Biochemist: A loop histidine on our target, a cupin type-2 domain-containing protein from Chloroflexota, nestles against tyrosine, threonine and tryptophan side chains of a designed nanobody.

The target sequence is: MRSTNLLENLTFHDDHPFAQPLYVDEDGRVIRFMLRPGQSITDHNVPSSPFYVVILKGHGVFAGADGVEHTFGPNTVLLFDKGETHAVRALDEELIFIGFLHGVEGTRPGKVGGALAHS

The starting nanobody is: QLQLVESGGGLVQPGGSLRLSCAASGFKVGEYGMAWVRQPHGKGLEYIATIFPFVDAIWYSDSVKGRFTISRDNAKNTLYLQMNSLKPEDTAMYYCARLSLDPSKPGIEYKGQGTQVTVSS

This is the structural model for those sequences.
């Protein structure tokens, strides 16, 4: 069993969002995202996996494939379907959320990676 | 033996396009945060586009959003920057950078030698 507290050892970059891999292997990825107020993450290419988001702190404006914006706060789970584009923007406070992905062809690590892998 | 080699810079007229490439060796580009940063002559480094590790989540600075597109090809281990609607203000040395995964030491770990982009008539 490996563990980390998701609200400890936080880092926010002044210029762009910070995305920290927590654990990555052949079967999945766990990534912590840390955004200063007003920072955004825009569309990425169609993932071959659903993307699961759990919001831990702050509020963000999220949009899926239809481009319709919704505001969500802590204790919210979001699901983006396989192939769904998405975007997020942090509002007036620091936004912290976790992203989960299944294993994705073409981006698989050569080794187990992330903070919990002692990398 | 870790190496980042930028290419594709040059002289272009305003409104033109260029595609920059960054060939990486010694690591897999999909496993790290990667960025394009630029340095106009006599000025500091400016982050212009970042692509995040293990996902294709992307950030653009407001100065390039809608005009530039960052991408990577994991099979070729190469990072790209498609630059459209170029302006004289885009004139700079462009660097490919690998970002730290360590939250206690954020920022650029490695930067290539750069490729010059000059936008003038």
């Amino acid at each position: 069993m490996r563990s980390t507290n998701l609200l400890e050892n936080l880092t926010f970059h002044d210029d762009h969002p910070f995305a920290q891999p927590l654990y990555v292997d052949e079967d999945g990825r766990v990534i912590r995202f840390m955004l200063r107020p007003g920072q955004s993450i825009t569309d990425h290419n169609v993932p071959s996996s659903p993307f699961y988001v759990v919001i831990l702190k702050g509020h963000g404006v999220f949009a899926g494939a239809d481009g319709v914006e919704h505001t969500f706060g802590p204790n919210t789970v979001l699901l983006f379907d396989k192939g769904e584009t998405h975007a997020v923007r942090a509002l007036d406070e620091e936004l912290i959320f976790i992203g989960f992905l299944h294993g994705v062809e073409g981006t698989r690590p050569g080794k187990v990676g992330g903070a919990l892998a002692h990398s | 033996q870790l190496q980042l080699v930028e290419s594709g810079g040059g002289l272009v007229q305003p409104g033109g396009s260029l595609r920059l490439s960054c060939a990486a060796s010694g690591f897999k580009v999909g496993e790290y945060g990667m960025a394009w940063v630029r340095q106009p002559h006599g000025k500091g480094l400016e982050y212009i586009a970042t692509i995040f590790p293990f996902v294709d989540a992307i950030w653009y600075s407001d100065s390039v959003k809608g005009r530039f597109t960052i991408s990577r090809d994991n099979a070729k281990n190469t990072l790209y920057l498609q630059m459209n609607s170029l302006k004289p203000e885009d004139t700079a040395m462009y660097y490919c950078a690998r970002l730290s995964l360590d939250p206690s030491k954020p920022g650029i770990e490695y930067k290539g030698q750069g490729t010059q982009v000059t936008v003038s008539s």

That histidine is target His16, with each chain numbered sequentially rather than by an antibody scheme. What surrounds it?

Structural biologist: The site extends from its loop across strands carrying target Phe18, Pro21, Ile31, Ile41 and Thr42. All the structures and effects on binding we discuss come from computation, not from experiment.

Biochemist: Take nanobody Trp59 to Arg. The tryptophan lies against target Asp15, His16 and Pro17. What happens?

Structural biologist: Predicted affinity decreases sharply, so the start remains the running best. The variant cannot be placed on the target with confidence, which leaves its contacts unknown. Presumably a flexible, charged chain cannot stand in for the broad ring against that loop.

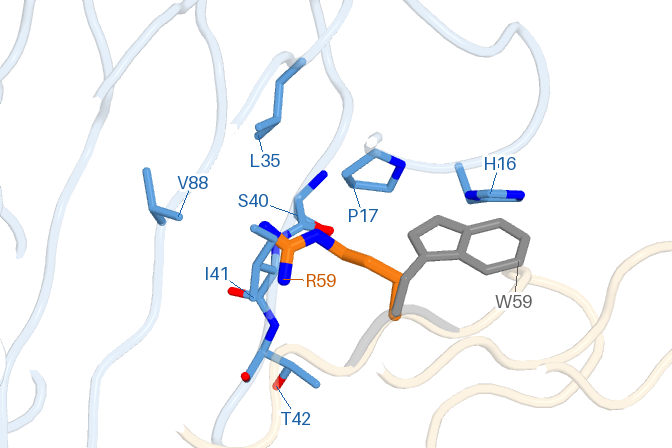
Trp59 to Arg is laid onto the earlier pose near target His16, Pro17 and Ile41, with the old side chain gray, the new one orange and target residues blue. Throughout, dashed lines are the polar contacts of just the one model drawn; only those that persist from model to model count as bonds in the text.

Biochemist: What about Ile58 to Ala? The isoleucine's backbone hydrogen-bonds to the backbone of target Thr42.

Structural biologist: It scores above the start and becomes the running best. Alanine keeps that bond, which needs no large side chain, and nanobody Pro53 gains contact with target Ala19. A subtle change in seating may account for the benefit.

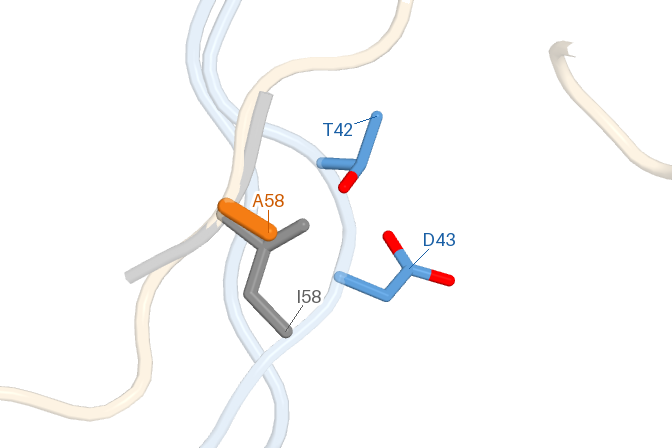
Ile58 to Ala is shown beside target Thr42 and Asp43.

Biochemist: Nanobody Phe54 touches target Pro21, Val24 and Arg29, with a backbone hydrogen bond to that arginine. How does Phe54 to Tyr fare?

Structural biologist: The replacement is computed to be favorable and is carried forward. Tyrosine makes the same contacts, so they don't explain the gain. Its hydroxyl may simply suit the polar surroundings of an arginine while the ring preserves the packing.

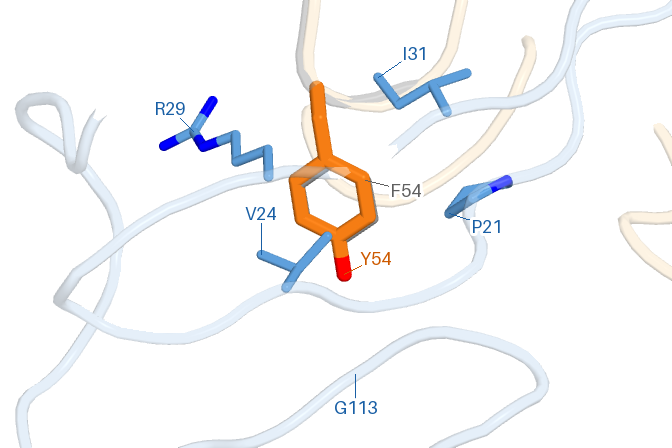
Phe54 to Tyr appears among target Pro21, Val24, Arg29 and Ile31.

Biochemist: And the nanobody's Leu101 to Asn, where leucine rests on target Pro21?

Structural biologist: Predicted affinity increases, making this the running best. Asparagine still meets target Pro21, although nanobody Pro103 loses its backbone hydrogen bond to target Thr11. The contacts offer no clear reason, but perhaps the position is exposed enough to prefer a compact polar group.

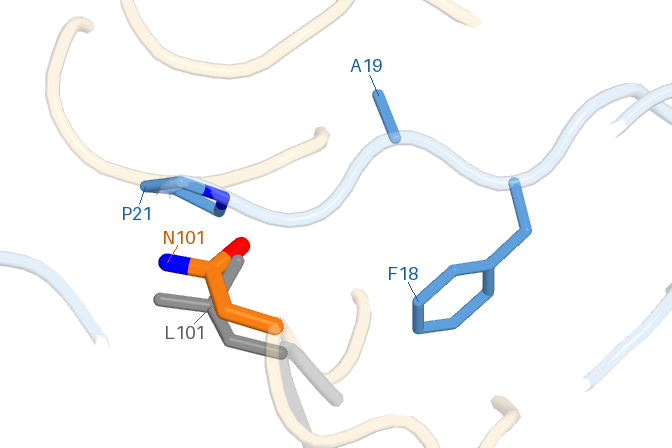
Nanobody Leu101 to Asn is drawn with target Phe18, Ala19 and Pro21.

Biochemist: That Pro103 sits against target Thr11, Phe18 and Gln20. What does Pro103 to Leu do?

Structural biologist: It scores far below the running best, so proline stays. Leucine keeps those partners, reaches target Asn9 and restores the backbone bond to Thr11, while nanobody Val55 loses touch with the target's own Leu101. I suspect that proline's ring shapes the binding loop in a way that added contacts cannot replace.

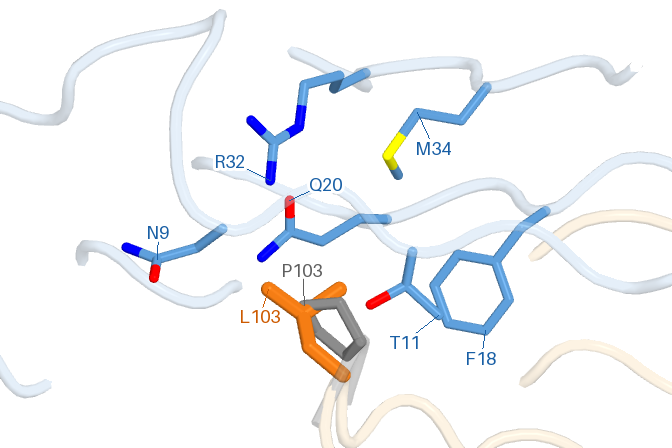
Pro103 to Leu is shown with target Asn9, Thr11, Phe18 and Gln20.

Biochemist: Back at the nanobody asparagine touching target Pro21, what about Asn101 to Tyr?

Structural biologist: That is computed to be strongly unfavorable, and asparagine is retained. Tyrosine contacts target Phe18 instead of Pro21. Nanobody Pro103 comes away from target Thr11 and Phe18, and nanobody Val55 from target Leu101. The large ring probably intrudes on the surface that Pro103 otherwise uses.

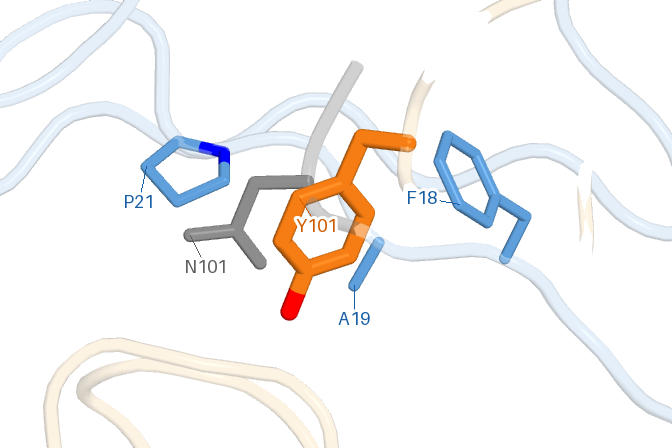
Asn101 to Tyr appears beside target Phe18, Ala19 and Pro21.

Biochemist: Nanobody Ala58 has just its backbone bond to target Thr42. What comes of Ala58 to Tyr?

Structural biologist: Predicted affinity is essentially unchanged, so alanine stays. Tyrosine keeps the bond and adds packing against target Asp43 and His44. Since the extra surface brings no net benefit, the backbone seems to be this position's main contribution.

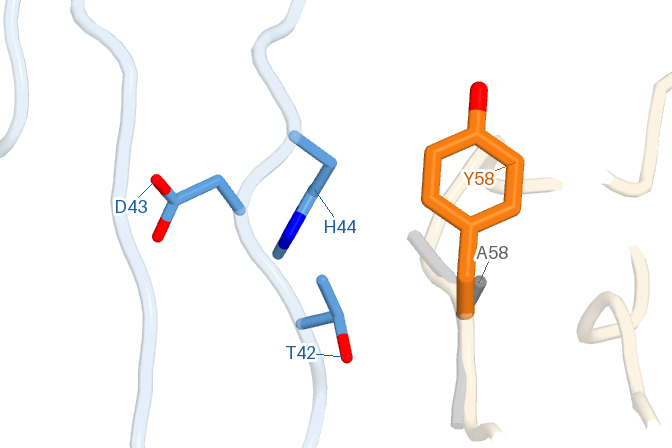
Ala58 to Tyr is drawn with target Thr42, Asp43 and His44.

Biochemist: Its neighbor Ala57 only grazes target Ile41, Thr42 and Asp43. How does Ala57 to Leu compare?

Structural biologist: It scores above the running best and takes its place. Leucine settles against target Phe33, Ile41, Asp43, Phe51 and His86, and nanobody Asp56 gains a backbone-to-backbone hydrogen bond with target His44. The likely explanation is that leucine fills a largely hydrophobic pocket beyond alanine's reach, steadying the adjacent backbone too.

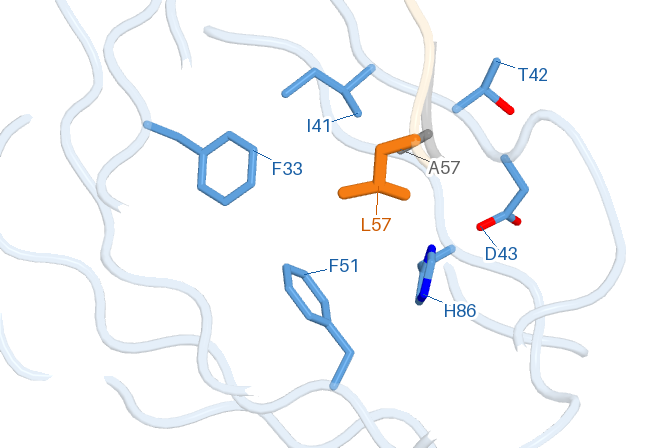
Ala57 to Leu is shown among target Phe33, Ile41, Asp43, Phe51 and His86.

Biochemist: With leucine against those residues, what is the effect of Leu57 to Gly?

Structural biologist: Predicted affinity decreases, and leucine is kept. Glycine merely brushes target Ile41, while target His44 loses both its backbone bond to nanobody Asp56 and its packing with nanobody Ile51. A salt bridge appears between nanobody Glu31 and target Lys111, but nanobody Lys28 also approaches the like charge of target Arg108. Emptying the pocket is probably the main cost.

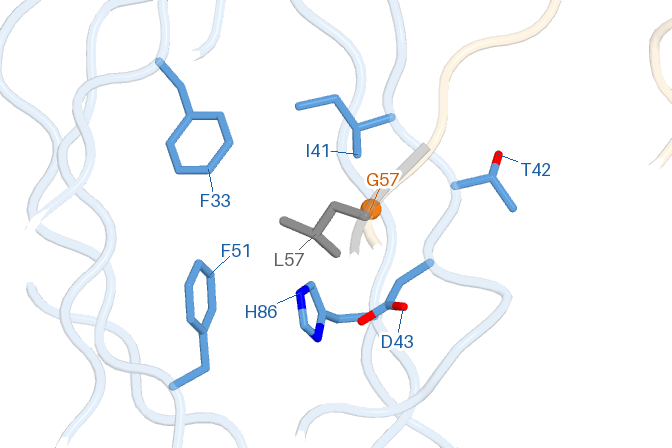
Leu57 to Gly appears with target Phe33, Ile41, Phe51 and His86.

Biochemist: Nanobody Thr50 touches the loop histidine, target His16. What about Thr50 to Val?

Structural biologist: It scores level with the running best, which keeps threonine. Valine has a similar shape and meets the same histidine, suggesting that the hydroxyl contributes little.

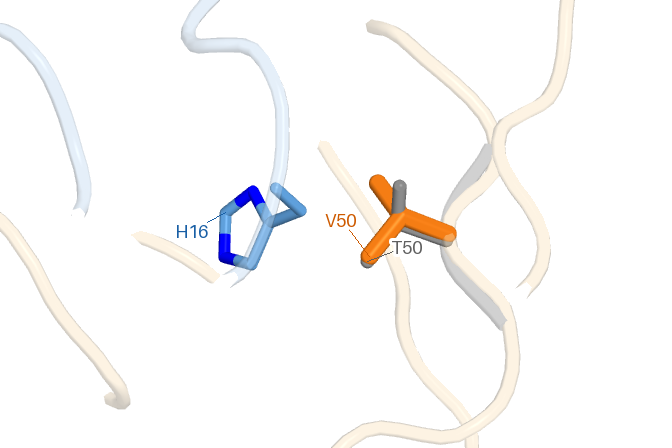
Thr50 to Val is shown next to target His16.

Biochemist: And Thr50 to Leu, at that same contact with target His16?

Structural biologist: The replacement is computed to be neutral and is not adopted. Leucine also leans on the histidine without finding another partner. Apparently the position accepts some extra bulk but has no use for it.

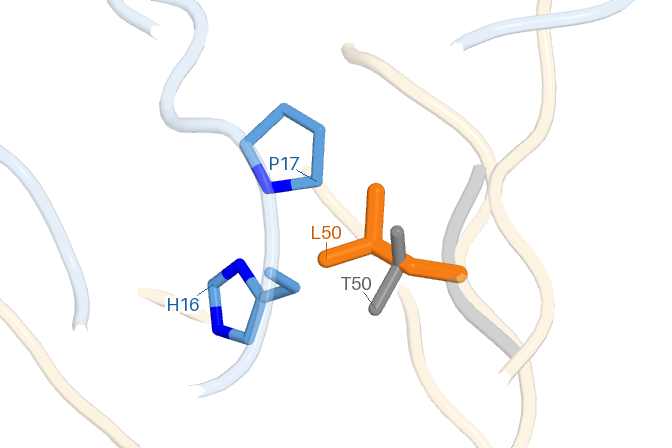
Thr50 to Leu is drawn with target His16 and Pro17.

Biochemist: Ala58 to Ile restores the starting residue where alanine's backbone pairs with target Thr42. How does that turn out?

Structural biologist: It scores about the same as the running best, so alanine remains. Isoleucine keeps the bond and touches target His44, while nanobody Ile51 and Asp56 lose their packing there and nanobody Tyr60 leaves target Thr42. These exchanges may cancel. Alanine's earlier advantage seems to depend on context, since it is no longer evident with Tyr54, Leu57 and Asn101 in the nanobody.

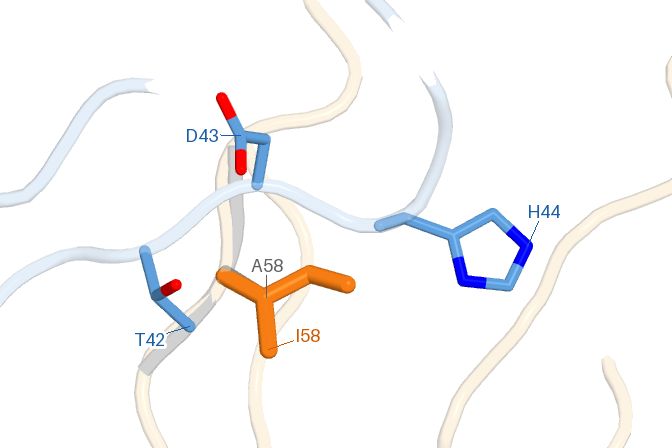
Ala58 to Ile appears beside target Thr42, Asp43 and His44.

Biochemist: Nanobody Asp102 makes only glancing contact with target Phe18. What does Asp102 to Asn change?

Structural biologist: Predicted affinity holds steady, and aspartate stays. Asparagine is just as peripheral to target Phe18, so the charge here probably matters little.

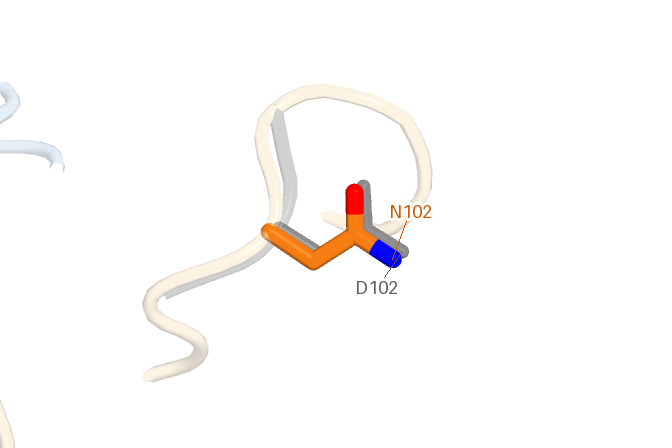
Asp102 to Asn is shown with no target residue near enough to draw.

Biochemist: How about Leu99 to Ile, where leucine hardly reaches target His16?

Structural biologist: The variant scores on a par with the running best and is set aside. Isoleucine makes fuller contact with the histidine, but as at nanobody position 50, more aliphatic surface against that ring appears to add little.

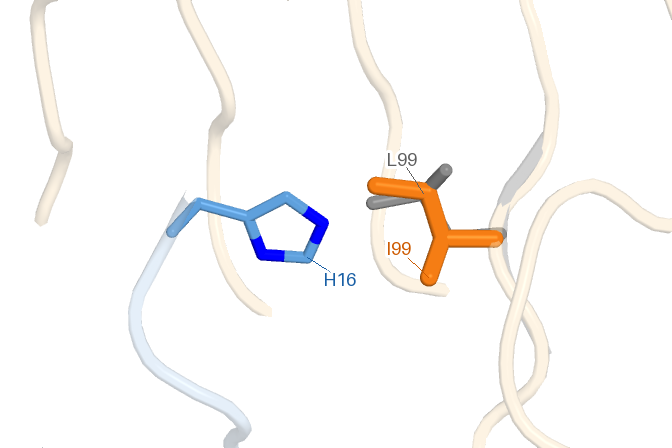
Leu99 to Ile is drawn beside target His16.

Biochemist: Nanobody Ser100 skims target Phe18. What follows from Ser100 to Thr?

Structural biologist: There is no appreciable change in predicted affinity, so serine remains. Threonine rests against target Phe18, and nanobody Lys65 gains a hydrogen bond to target Ser40. Such additions may be too small or too exposed to water to matter.

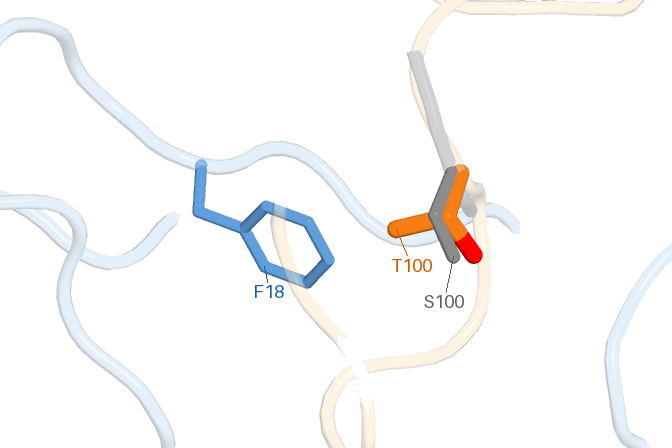
Ser100 to Thr appears next to target Phe18.

Biochemist: Nanobody Ile51 lies against target His44. What happens with Ile51 to Asn?

Structural biologist: Predicted affinity decreases greatly, and isoleucine is retained. Asparagine finds no stable contact with the target, and the nanobody shifts position. Its Asp56 loses both packing and backbone bonding with target His44, and its Thr50 leaves target His16. Such widespread losses suggest that a hydrophobic residue here supports this whole stretch of the nanobody.

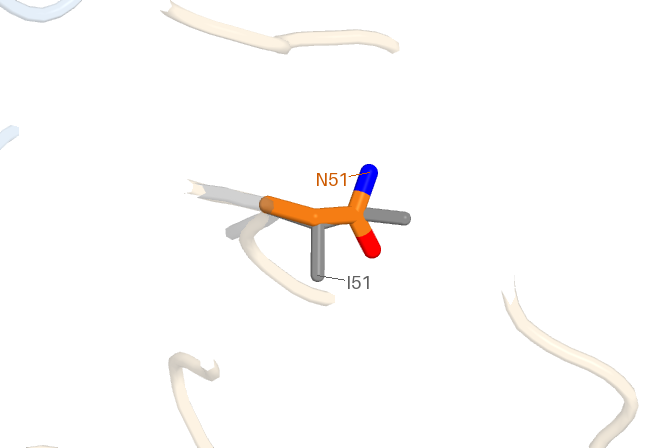
Ile51 to Asn is shown with the earlier nanobody laid onto the new pose and no target residue near enough to draw.

Biochemist: What about Pro53 to Phe? The proline contacts target Ala19 and Pro21.

Structural biologist: It is computed to be highly unfavorable, so proline stays. Phenylalanine keeps those partners and adds target Gln20 and Ile31, so the contacts alone don't explain the result. Proline may set the turn that presents nanobody Tyr54 and Val55, or the larger ring may fit only with strain.

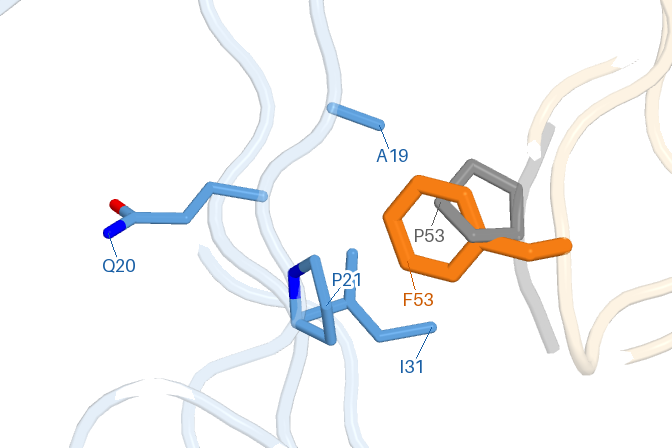
Pro53 to Phe is drawn among target Ala19, Gln20, Pro21 and Ile31.

Biochemist: Returning to the isoleucine against target His44, how does Ile51 to Leu fare?

Structural biologist: It scores roughly even with the running best, which keeps isoleucine. Leucine preserves the contact with target His44. Set beside the asparagine variant, this suggests that hydrophobic character matters more here than exact branching.

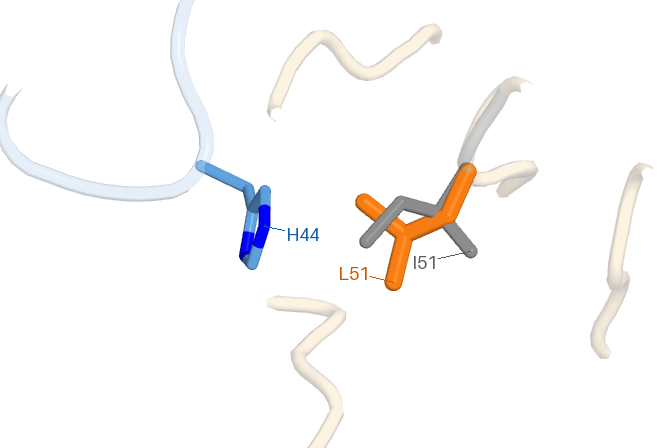
Ile51 to Leu appears beside target His44.

Biochemist: And Leu57 to Met, where leucine touches target Phe33, Ile41, Asp43, Phe51 and His86?

Structural biologist: Predicted affinity stays about the same, and leucine remains. Methionine holds on to target Ile41, Phe51 and His86. Target His44 trades its contacts with nanobody Ile51 and Asp56 for packing with Thr69 and a hydrogen bond with Tyr60. Methionine probably fills enough of the pocket, with the new contacts perhaps offsetting those lost.

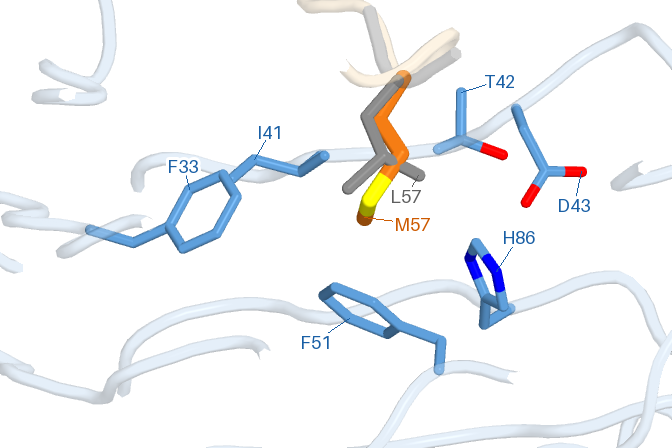
Leu57 to Met is shown with target Phe33, Ile41, Phe51 and His86.

Biochemist: Which design is best overall?

Structural biologist: The one combining Ile58 to Ala, Phe54 to Tyr, Leu101 to Asn and Ala57 to Leu. It scores far above the start, and its interface is predicted with confidence.

Its sequence is: QLQLVESGGGLVQPGGSLRLSCAASGFKVGEYGMAWVRQPHGKGLEYIATIFPYVDLAWYSDSVKGRFTISRDNAKNTLYLQMNSLKPEDTAMYYCARLSNDPSKPGIEYKGQGTQVTVSS

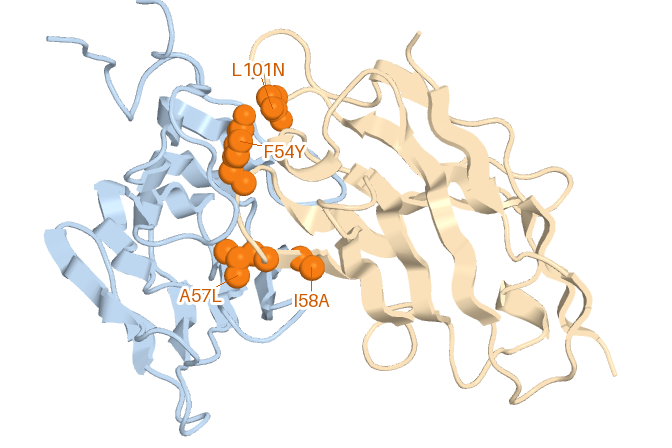
The whole final complex shows the target in pale blue and the nanobody in pale orange, with side chains that differ from the start as orange spheres.

Biochemist: So what does this target want from a binder?

Structural biologist: The predictions favor an interface carried mainly by nanobody residues 51 to 59. Position 57 wants a sizable hydrophobic side chain, leucine or methionine, reaching target Ile41, Phe51 and His86. Position 51 wants isoleucine or leucine beside target His44. Tryptophan at 59 suits the target's His16 loop, and tyrosine is preferred to phenylalanine at 54, beside target Pro21 and Arg29. Position 58 supplies a backbone bond to target Thr42, for which alanine suffices. In the nanobody's other contacting loop, compact, polar asparagine is favored at 101 and proline at 103, while the replacements tried at 50, 99, 100 and 102 make little difference.

The predictions argue against arginine at 59, asparagine at 51, a tiny residue at 57, tyrosine at 101, and bulky substitutes for the prolines at 53 and 103. They reward filling the hydrophobic pocket and keeping the residues that appear to shape the nanobody's loops, whereas extra contacts elsewhere often bring nothing.